Designing a minibinder for FlhC

The target is the flagellar transcriptional regulator FlhC.

Target sequence: MIGKKVLDEIYEINIAMELIVLGARMQVLESETSVSRRRLVRLYKEIRGCPPPKGMLPFSEDWFMCWEQNIHSSLFYNIYLCLQKTENERPITTLMQAYRLYLEQCYPHSSETPVLGLTRAWTLLRFIGCGMISRKSCMLCAGGFVMVTEFIKEPFTCSLCCPPSRALKKFSATSGSS

Starting binder sequence: MEELKKKVRDFLKSQGVSEEDQKELVPYVMQMILFHRVIKGYPPSAKIHIPLYFESKGVITVLVRLEN

In silico complex, binder last:
Amino acid sequence: MIGKKVLDEIYEINIAMELIVLGARMQVLESETSVSRRRLVRLYKEIRGCPPPKGMLPFSEDWFMCWEQNIHSSLFYNIYLCLQKTENERPITTLMQAYRLYLEQCYPHSSETPVLGLTRAWTLLRFIGCGMISRKSCMLCAGGFVMVTEFIKEPFTCSLCCPPSRALKKFSATSGSS
Amino acid sequence: MEELKKKVRDFLKSQGVSEEDQKELVPYVMQMILFHRVIKGYPPSAKIHIPLYFESKGVITVLVRLEN
Repeated sequence: MIGKKVLDEIYEINIAMELIVLGARMQVLESETSVSRRRLVRLYKEIRGCPPPKGMLPFSEDWFMCWEQNIHSSLFYNIYLCLQKTENERPITTLMQAYRLYLEQCYPHSSETPVLGLTRAWTLLRFIGCGMISRKSCMLCAGGFVMVTEFIKEPFTCSLCCPPSRALKKFSATSGSS
Repeated sequence: MEELKKKVRDFLKSQGVSEEDQKELVPYVMQMILFHRVIKGYPPSAKIHIPLYFESKGVITVLVRLEN
């Protein structure tokens, strides 16, 4: 407490509150803010109405390689890169802005659970930072897609330009399903 | 695919986007269009709001028709 300005504490608490609203797990909150664990748990309960979930974060890069998950993750990361170039912000602030824009693009009228959660987006950036995941451009549309670095092959054609047959079945069946 | 890329390029030019900025924005806009058509299943007649991220201007939102 002593030696820390009140405005700095309020700033950190505001970041923590925004992250909780966006669905961050405790590991994100503890990693990205200087707010004490005790206060983070209290904030979480006040905002979400329940205790923070327990358990380990998923650490597998394979999740990001599944068709729909890959596309959502790639959209998010491309937004993140654009904001990073145009703004000089703390990385967690840029992440939150990119994630809000991802939600606006992918879920503008829906309360659906997003395919890419905030904690997954945070984990993606960590995998990219350590080189486990890289971004590659599609040879057809030039769009960037995240891929496990050791599995990258050239030339690359993305699953938006060439959707898998499972995606075609999904579109055919969506109106008849309930 | 090249036809859609040309339409996106022409649209961005009509919005006053420089050729330099187009290098990054064309793939981004194409990806957003393809996402909404392929994943969300929106019809070609639908319009979507796409935020454009410029180094010089920050973020502006444009309305894009999926066929255009």

Every structure here is a computed model, and every binding outcome is a prediction drawn from it, not a measurement.

Step 1. Does the P27R/F35Y variant hold on to the target more tightly than the starting binder? Prediction: Seemingly yes. Both mutations sit in the binder's second helix and keep their neighbors: R27 rests on target A142, and Y35 on target I71, H72, L75 and C106. Binder E24 switches its salt bridge from target K85 to R135. Neither mutation can be credited alone. The variant becomes the template, the best design so far, on which the next step builds.

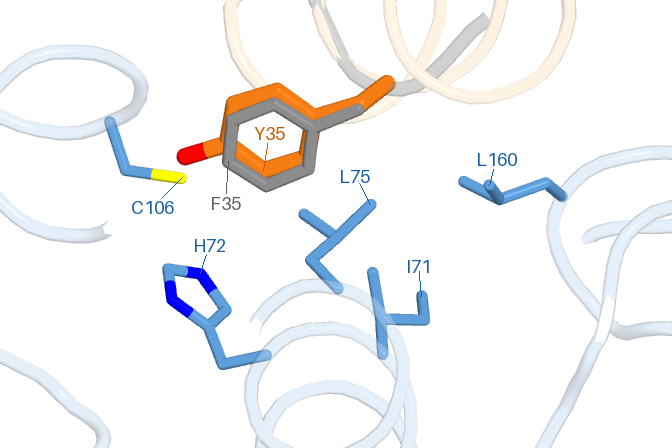
F35Y beside target I71, H72, L75 and C106, with the old side chain gray, the new one orange and target residues blue. Throughout, dashed lines are the polar contacts of just the one model drawn; the text counts only contacts that most of the models share.

Step 2. Assess whether I39N/K40F damages binding to the target. Prediction: It does; binding suffers badly. In the template's second helix, I39 packs against target W67, I71, L160 and F171, while K40 hydrogen-bonds to the backbone of target C106. The variant cannot be placed reliably. Polar asparagine probably suits that hydrophobic patch poorly, but either mutation could be responsible.

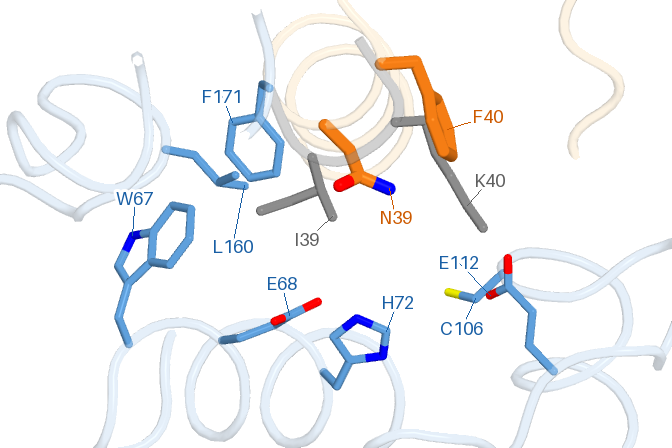
I39N/K40F overlaid on the template's pose, near target W67, C106, L160 and F171.

Step 3. Pick the right word for the Q31N variant's binding: stronger or weaker? Prediction: Much weaker. Binder Q31, in the second helix, lies against target L75 and hydrogen-bonds to target N78 and the G144 backbone. With asparagine, no dependable bound arrangement emerges. The amide survives on a shorter stem, so it may be badly positioned for those partners.

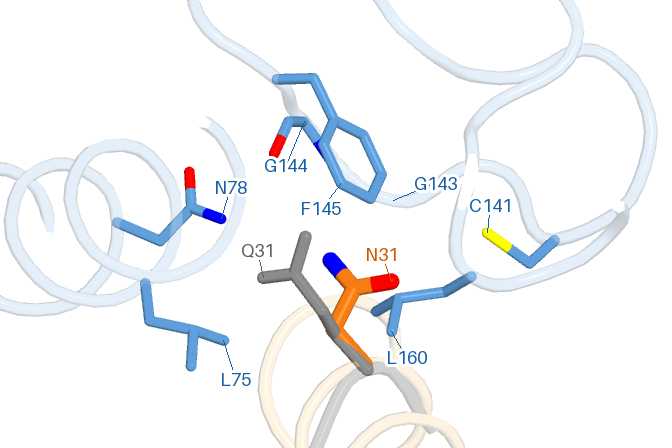
Q31N overlaid on the template's pose, near target L75, N78 and G144.

Step 4. Does K40V weaken the interaction between the binder and the target? Prediction: Yes, it weakens the interaction severely. Valine cannot make lysine's hydrogen bond to the target C106 backbone, and the model finds no convincing placement. Valine also branches close to the backbone, which helices tend to disfavor, so shape may matter here.

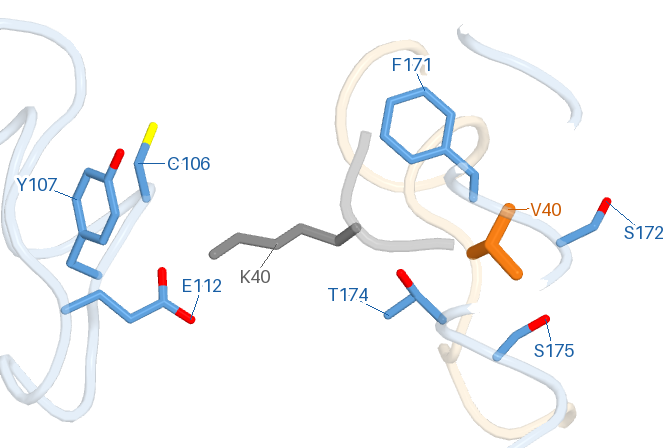
K40V overlaid on the template's pose, near target C106, Y107 and F171.

Step 5. Does the Y53P variant hold on to the target more tightly? Prediction: Seemingly yes. In this binder loop, tyrosine touches only target L83, whereas proline nestles against target I79, C82 and L83. Its compact ring plausibly fits this hydrophobic surface better and steadies the loop. Y53P joins the template.

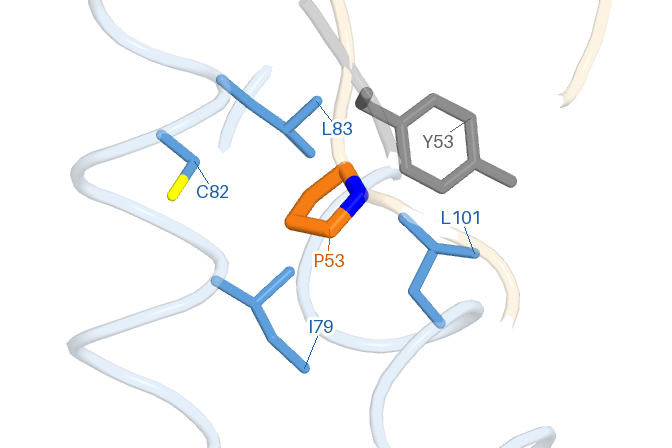
Y53P beside target I79, C82, L83 and L101.

Step 6. Assess whether P53M damages binding to the target. Prediction: It does; binding suffers. Methionine keeps proline's neighbors and adds target L101, while binder H36 and H49 gain hydrogen bonds to target Q105. Binder P51 loses its contact with target E104, but the contacts hardly explain the decline. Proline's rigidity may be what counts, and P53 stays.

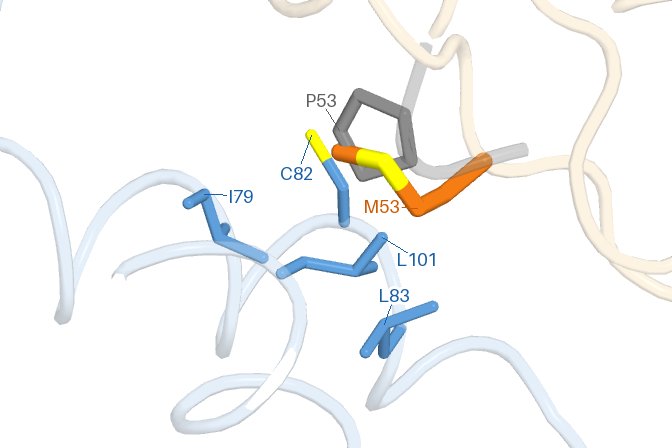
P53M beside target I79, C82, L83 and L101.

Step 7. Pick the right word for the Y35L/K40R variant's binding: stronger or weaker? Prediction: Much weaker. In the current template, Y35 packs among target I71, H72, L75 and C106 and also hydrogen-bonds to H72. Leucine lacks both ring and hydroxyl, while arginine offers a bulkier tip where K40 meets the target C106 backbone. The variant's position is too uncertain to read contacts from, and the two effects cannot be separated.

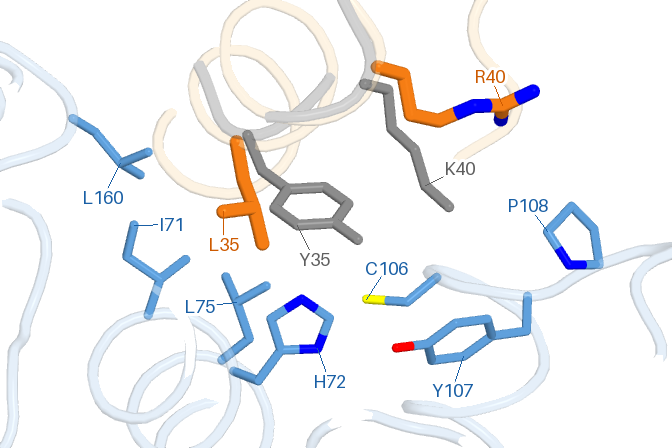
Y35L/K40R overlaid on the template's pose, near target I71, H72, L75 and C106.

Step 8. Does L34V weaken the interaction between the binder and the target? Prediction: Yes, it weakens the interaction sharply. From the binder's second helix, L34 spans target C141 and L160, but valine reaches only L160. Leucine's extra length probably fills space that valine leaves empty, and it is the better helix former too.

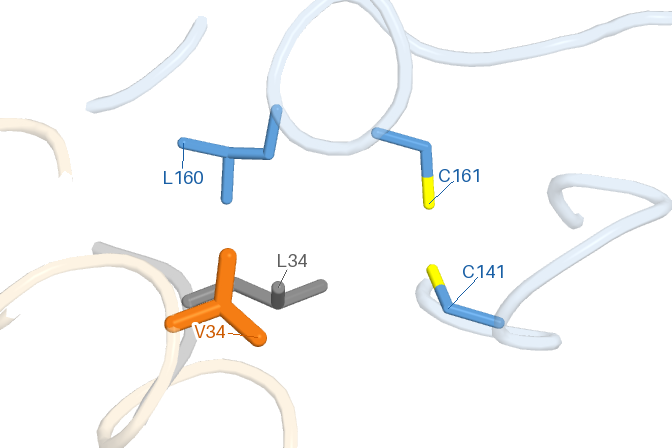
L34V beside target C141, L160 and C161.

Step 9. Does the K40L/P51K variant hold on to the target more tightly? Prediction: Seemingly not; its grip stays similar. L40 gives up the hydrogen bond to target C106 and finds no lasting partner. In the binder's first strand, P51 merely rests on target E104, whereas K51 forms a salt bridge with it and a backbone hydrogen bond to target Q105. A gain may offset a loss, and the lost bond alone seems not to explain K40V. The template is unchanged.

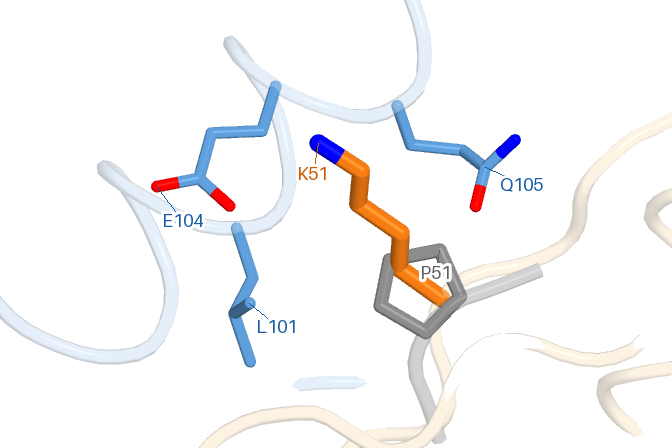
P51K beside target L101, E104 and Q105.

Step 10. Assess whether E55K damages binding to the target. Prediction: It doesn't; binding improves. Binder E55, in a loop, only grazes target K85 and T86. Lysine packs against target E87 and forms a salt bridge with it, so a positive charge likely suits this spot better. Although binder D21 loses its salt bridge to target K85, E55K is carried forward.

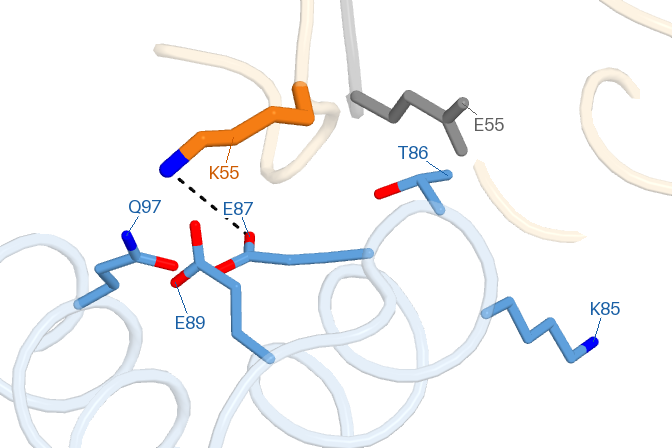
E55K beside target K85, T86 and E87.

Step 11. Pick the right word for the I39V/P51K variant's binding: stronger or weaker? Prediction: Stronger. V39 keeps target W67 and I71 but lets go of L160, and binder V38 now also touches W67. K51 again pairs with target E104 and, having the backbone NH that proline lacks, can hydrogen-bond to target Q105. Binder H49 also bonds to Q105. K51 is a plausible contributor, though neither mutation is tested alone. Both enter the template.

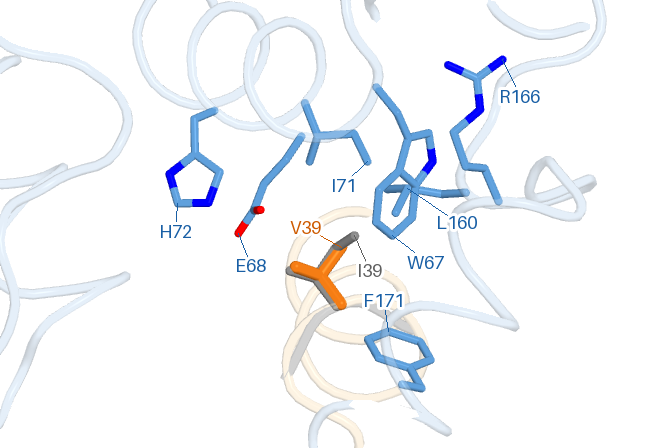
I39V beside target W67, I71 and L160.

Step 12. Does Q31T/M32A weaken the interaction between the binder and the target? Prediction: No, the interaction is essentially unaffected. T31 preserves glutamine's contacts with target L75, N78 and G144, including the hydrogen bonds, and adds target F145. Next door, M32 packs on target L75 and Q105, while alanine only brushes L75. Binder Y35 and K40 lose their hydrogen bonds. A short residue can apparently serve at position 31, at least beside A32, but the template stays.

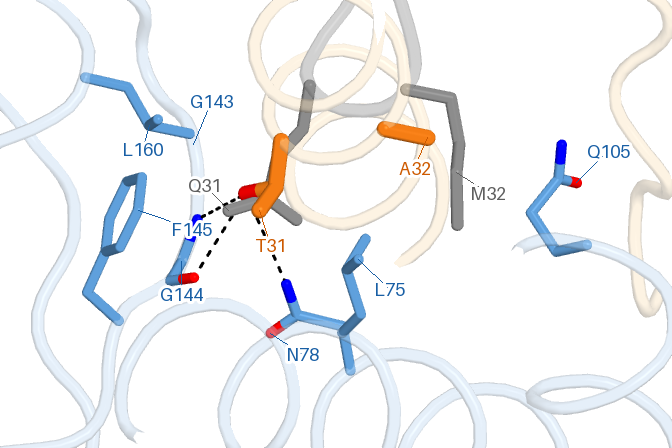
Q31T/M32A beside target L75, N78, Q105, G144 and F145.

Step 13. Does the Q31D variant hold on to the target more tightly? Prediction: Seemingly not; its grip loosens greatly. Aspartate loses glutamine's hydrogen bonds to target N78 and G144 and only skims the surrounding residues. A negative charge without good partners is probably costly in this partly hydrophobic site.

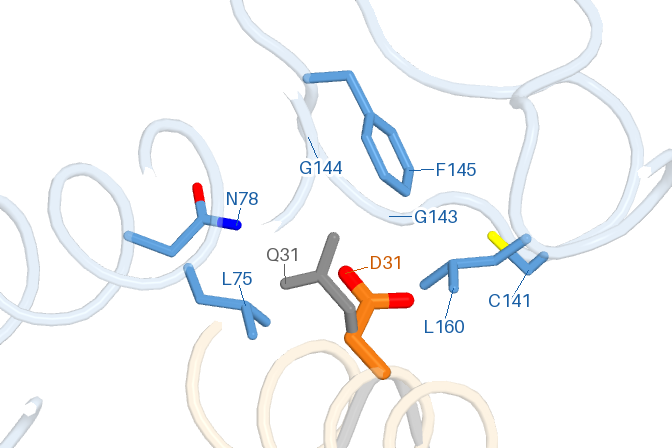
Q31D beside target L75, N78, G144 and F145.

Step 14. Assess whether Q31E/P53E damages binding to the target. Prediction: It does; binding suffers heavily. E31 keeps the hydrogen bonds to target N78 and G144 but trades L75 for G143. E53 abandons proline's packing on target I79, C82 and L83, scarcely reaching L83 and L101. Binder H49 and K51 also lose their bonds to target Q105. Either new charge could be at fault.

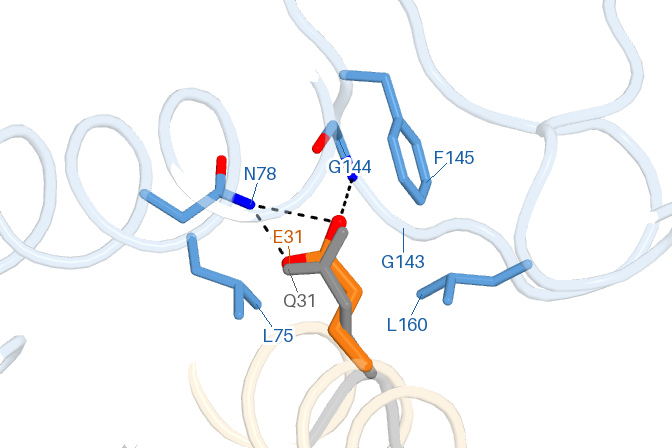
Q31E beside target L75, N78, G143 and G144.

Step 15. Pick the right word for the V39T/S56V variant's binding: stronger or weaker? Prediction: Weaker. Threonine swaps one of valine's methyl groups for a hydroxyl, keeping target W67 but losing I71. Binder loop position 56 has no persistent target contact before or after. Added polarity at 39 is the likelier cause, though S56V could act indirectly.

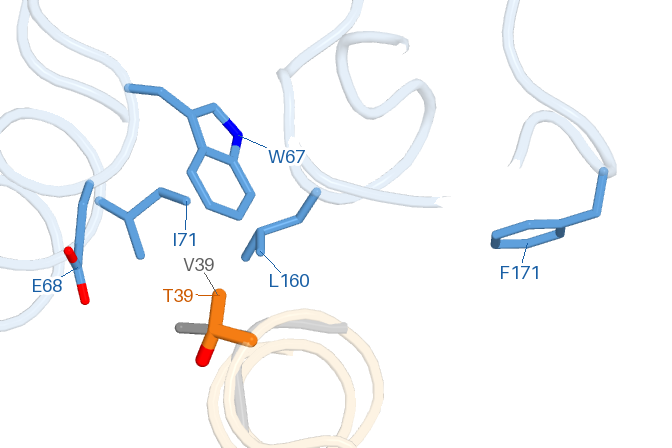
V39T beside target W67, I71 and L160.

Step 16. Does E24L/Y35M weaken the interaction between the binder and the target? Prediction: Yes, it weakens the interaction greatly. In the binder's second helix, L24 forfeits the salt bridge to target R135 and just brushes target C82. M35 retains target I71 and L75 but loses C106 and H72, hydrogen bond included. Both losses may contribute.

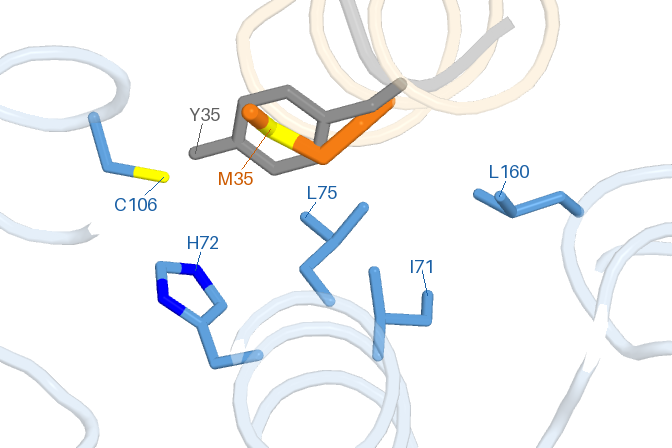
Y35M beside target I71, H72, L75 and C106.

The best design overall is the template from step 11, carrying P27R/F35Y/I39V/P51K/Y53P/E55K. It is predicted to bind far better than the starting binder, with a confidently modeled interface.

Final binder sequence: MEELKKKVRDFLKSQGVSEEDQKELVRYVMQMILYHRVVKGYPPSAKIHIKLPFKSKGVITVLVRLEN

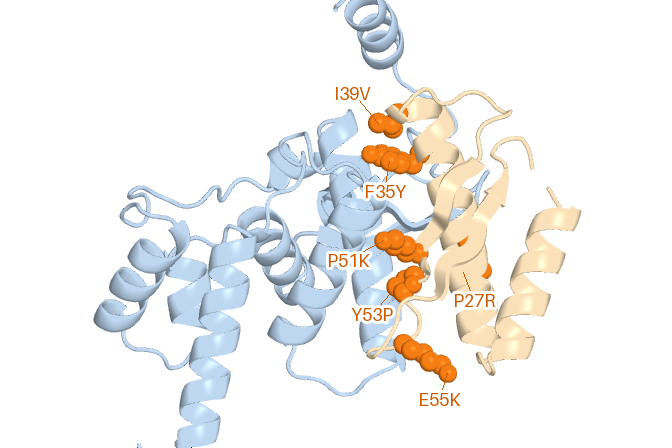
The whole final complex, with the target pale blue, the binder pale orange and side chains that differ from the start as orange spheres.

The predictions favor a binder whose second helix carries most of the interface. Position 31 suits a neutral residue that hydrogen-bonds to target N78 and G144 while packing on L75: glutamine, or threonine alongside A32. Leucine at 34 covers target C141 and L160, an aromatic ring at 35 fits around target H72, and nonpolar residues at 38 and 39 meet target W67. E24 pairs with target R135, and lysine is the safest choice at 40.

Beyond the helix, the models favor K51 against target E104 and Q105, and P53 on target I79, C82 and L83. Lysine at 55 also helps, although its salt bridge to target E87 does not persist in the final model.

Single mutations argue against asparagine or aspartate at 31, valine at 34 or 40, and methionine at 53. Paired mutations suggest, less firmly, avoiding glutamate at 31 or 53, polar residues at 39, and the loss of the acid at 24 or the ring at 35.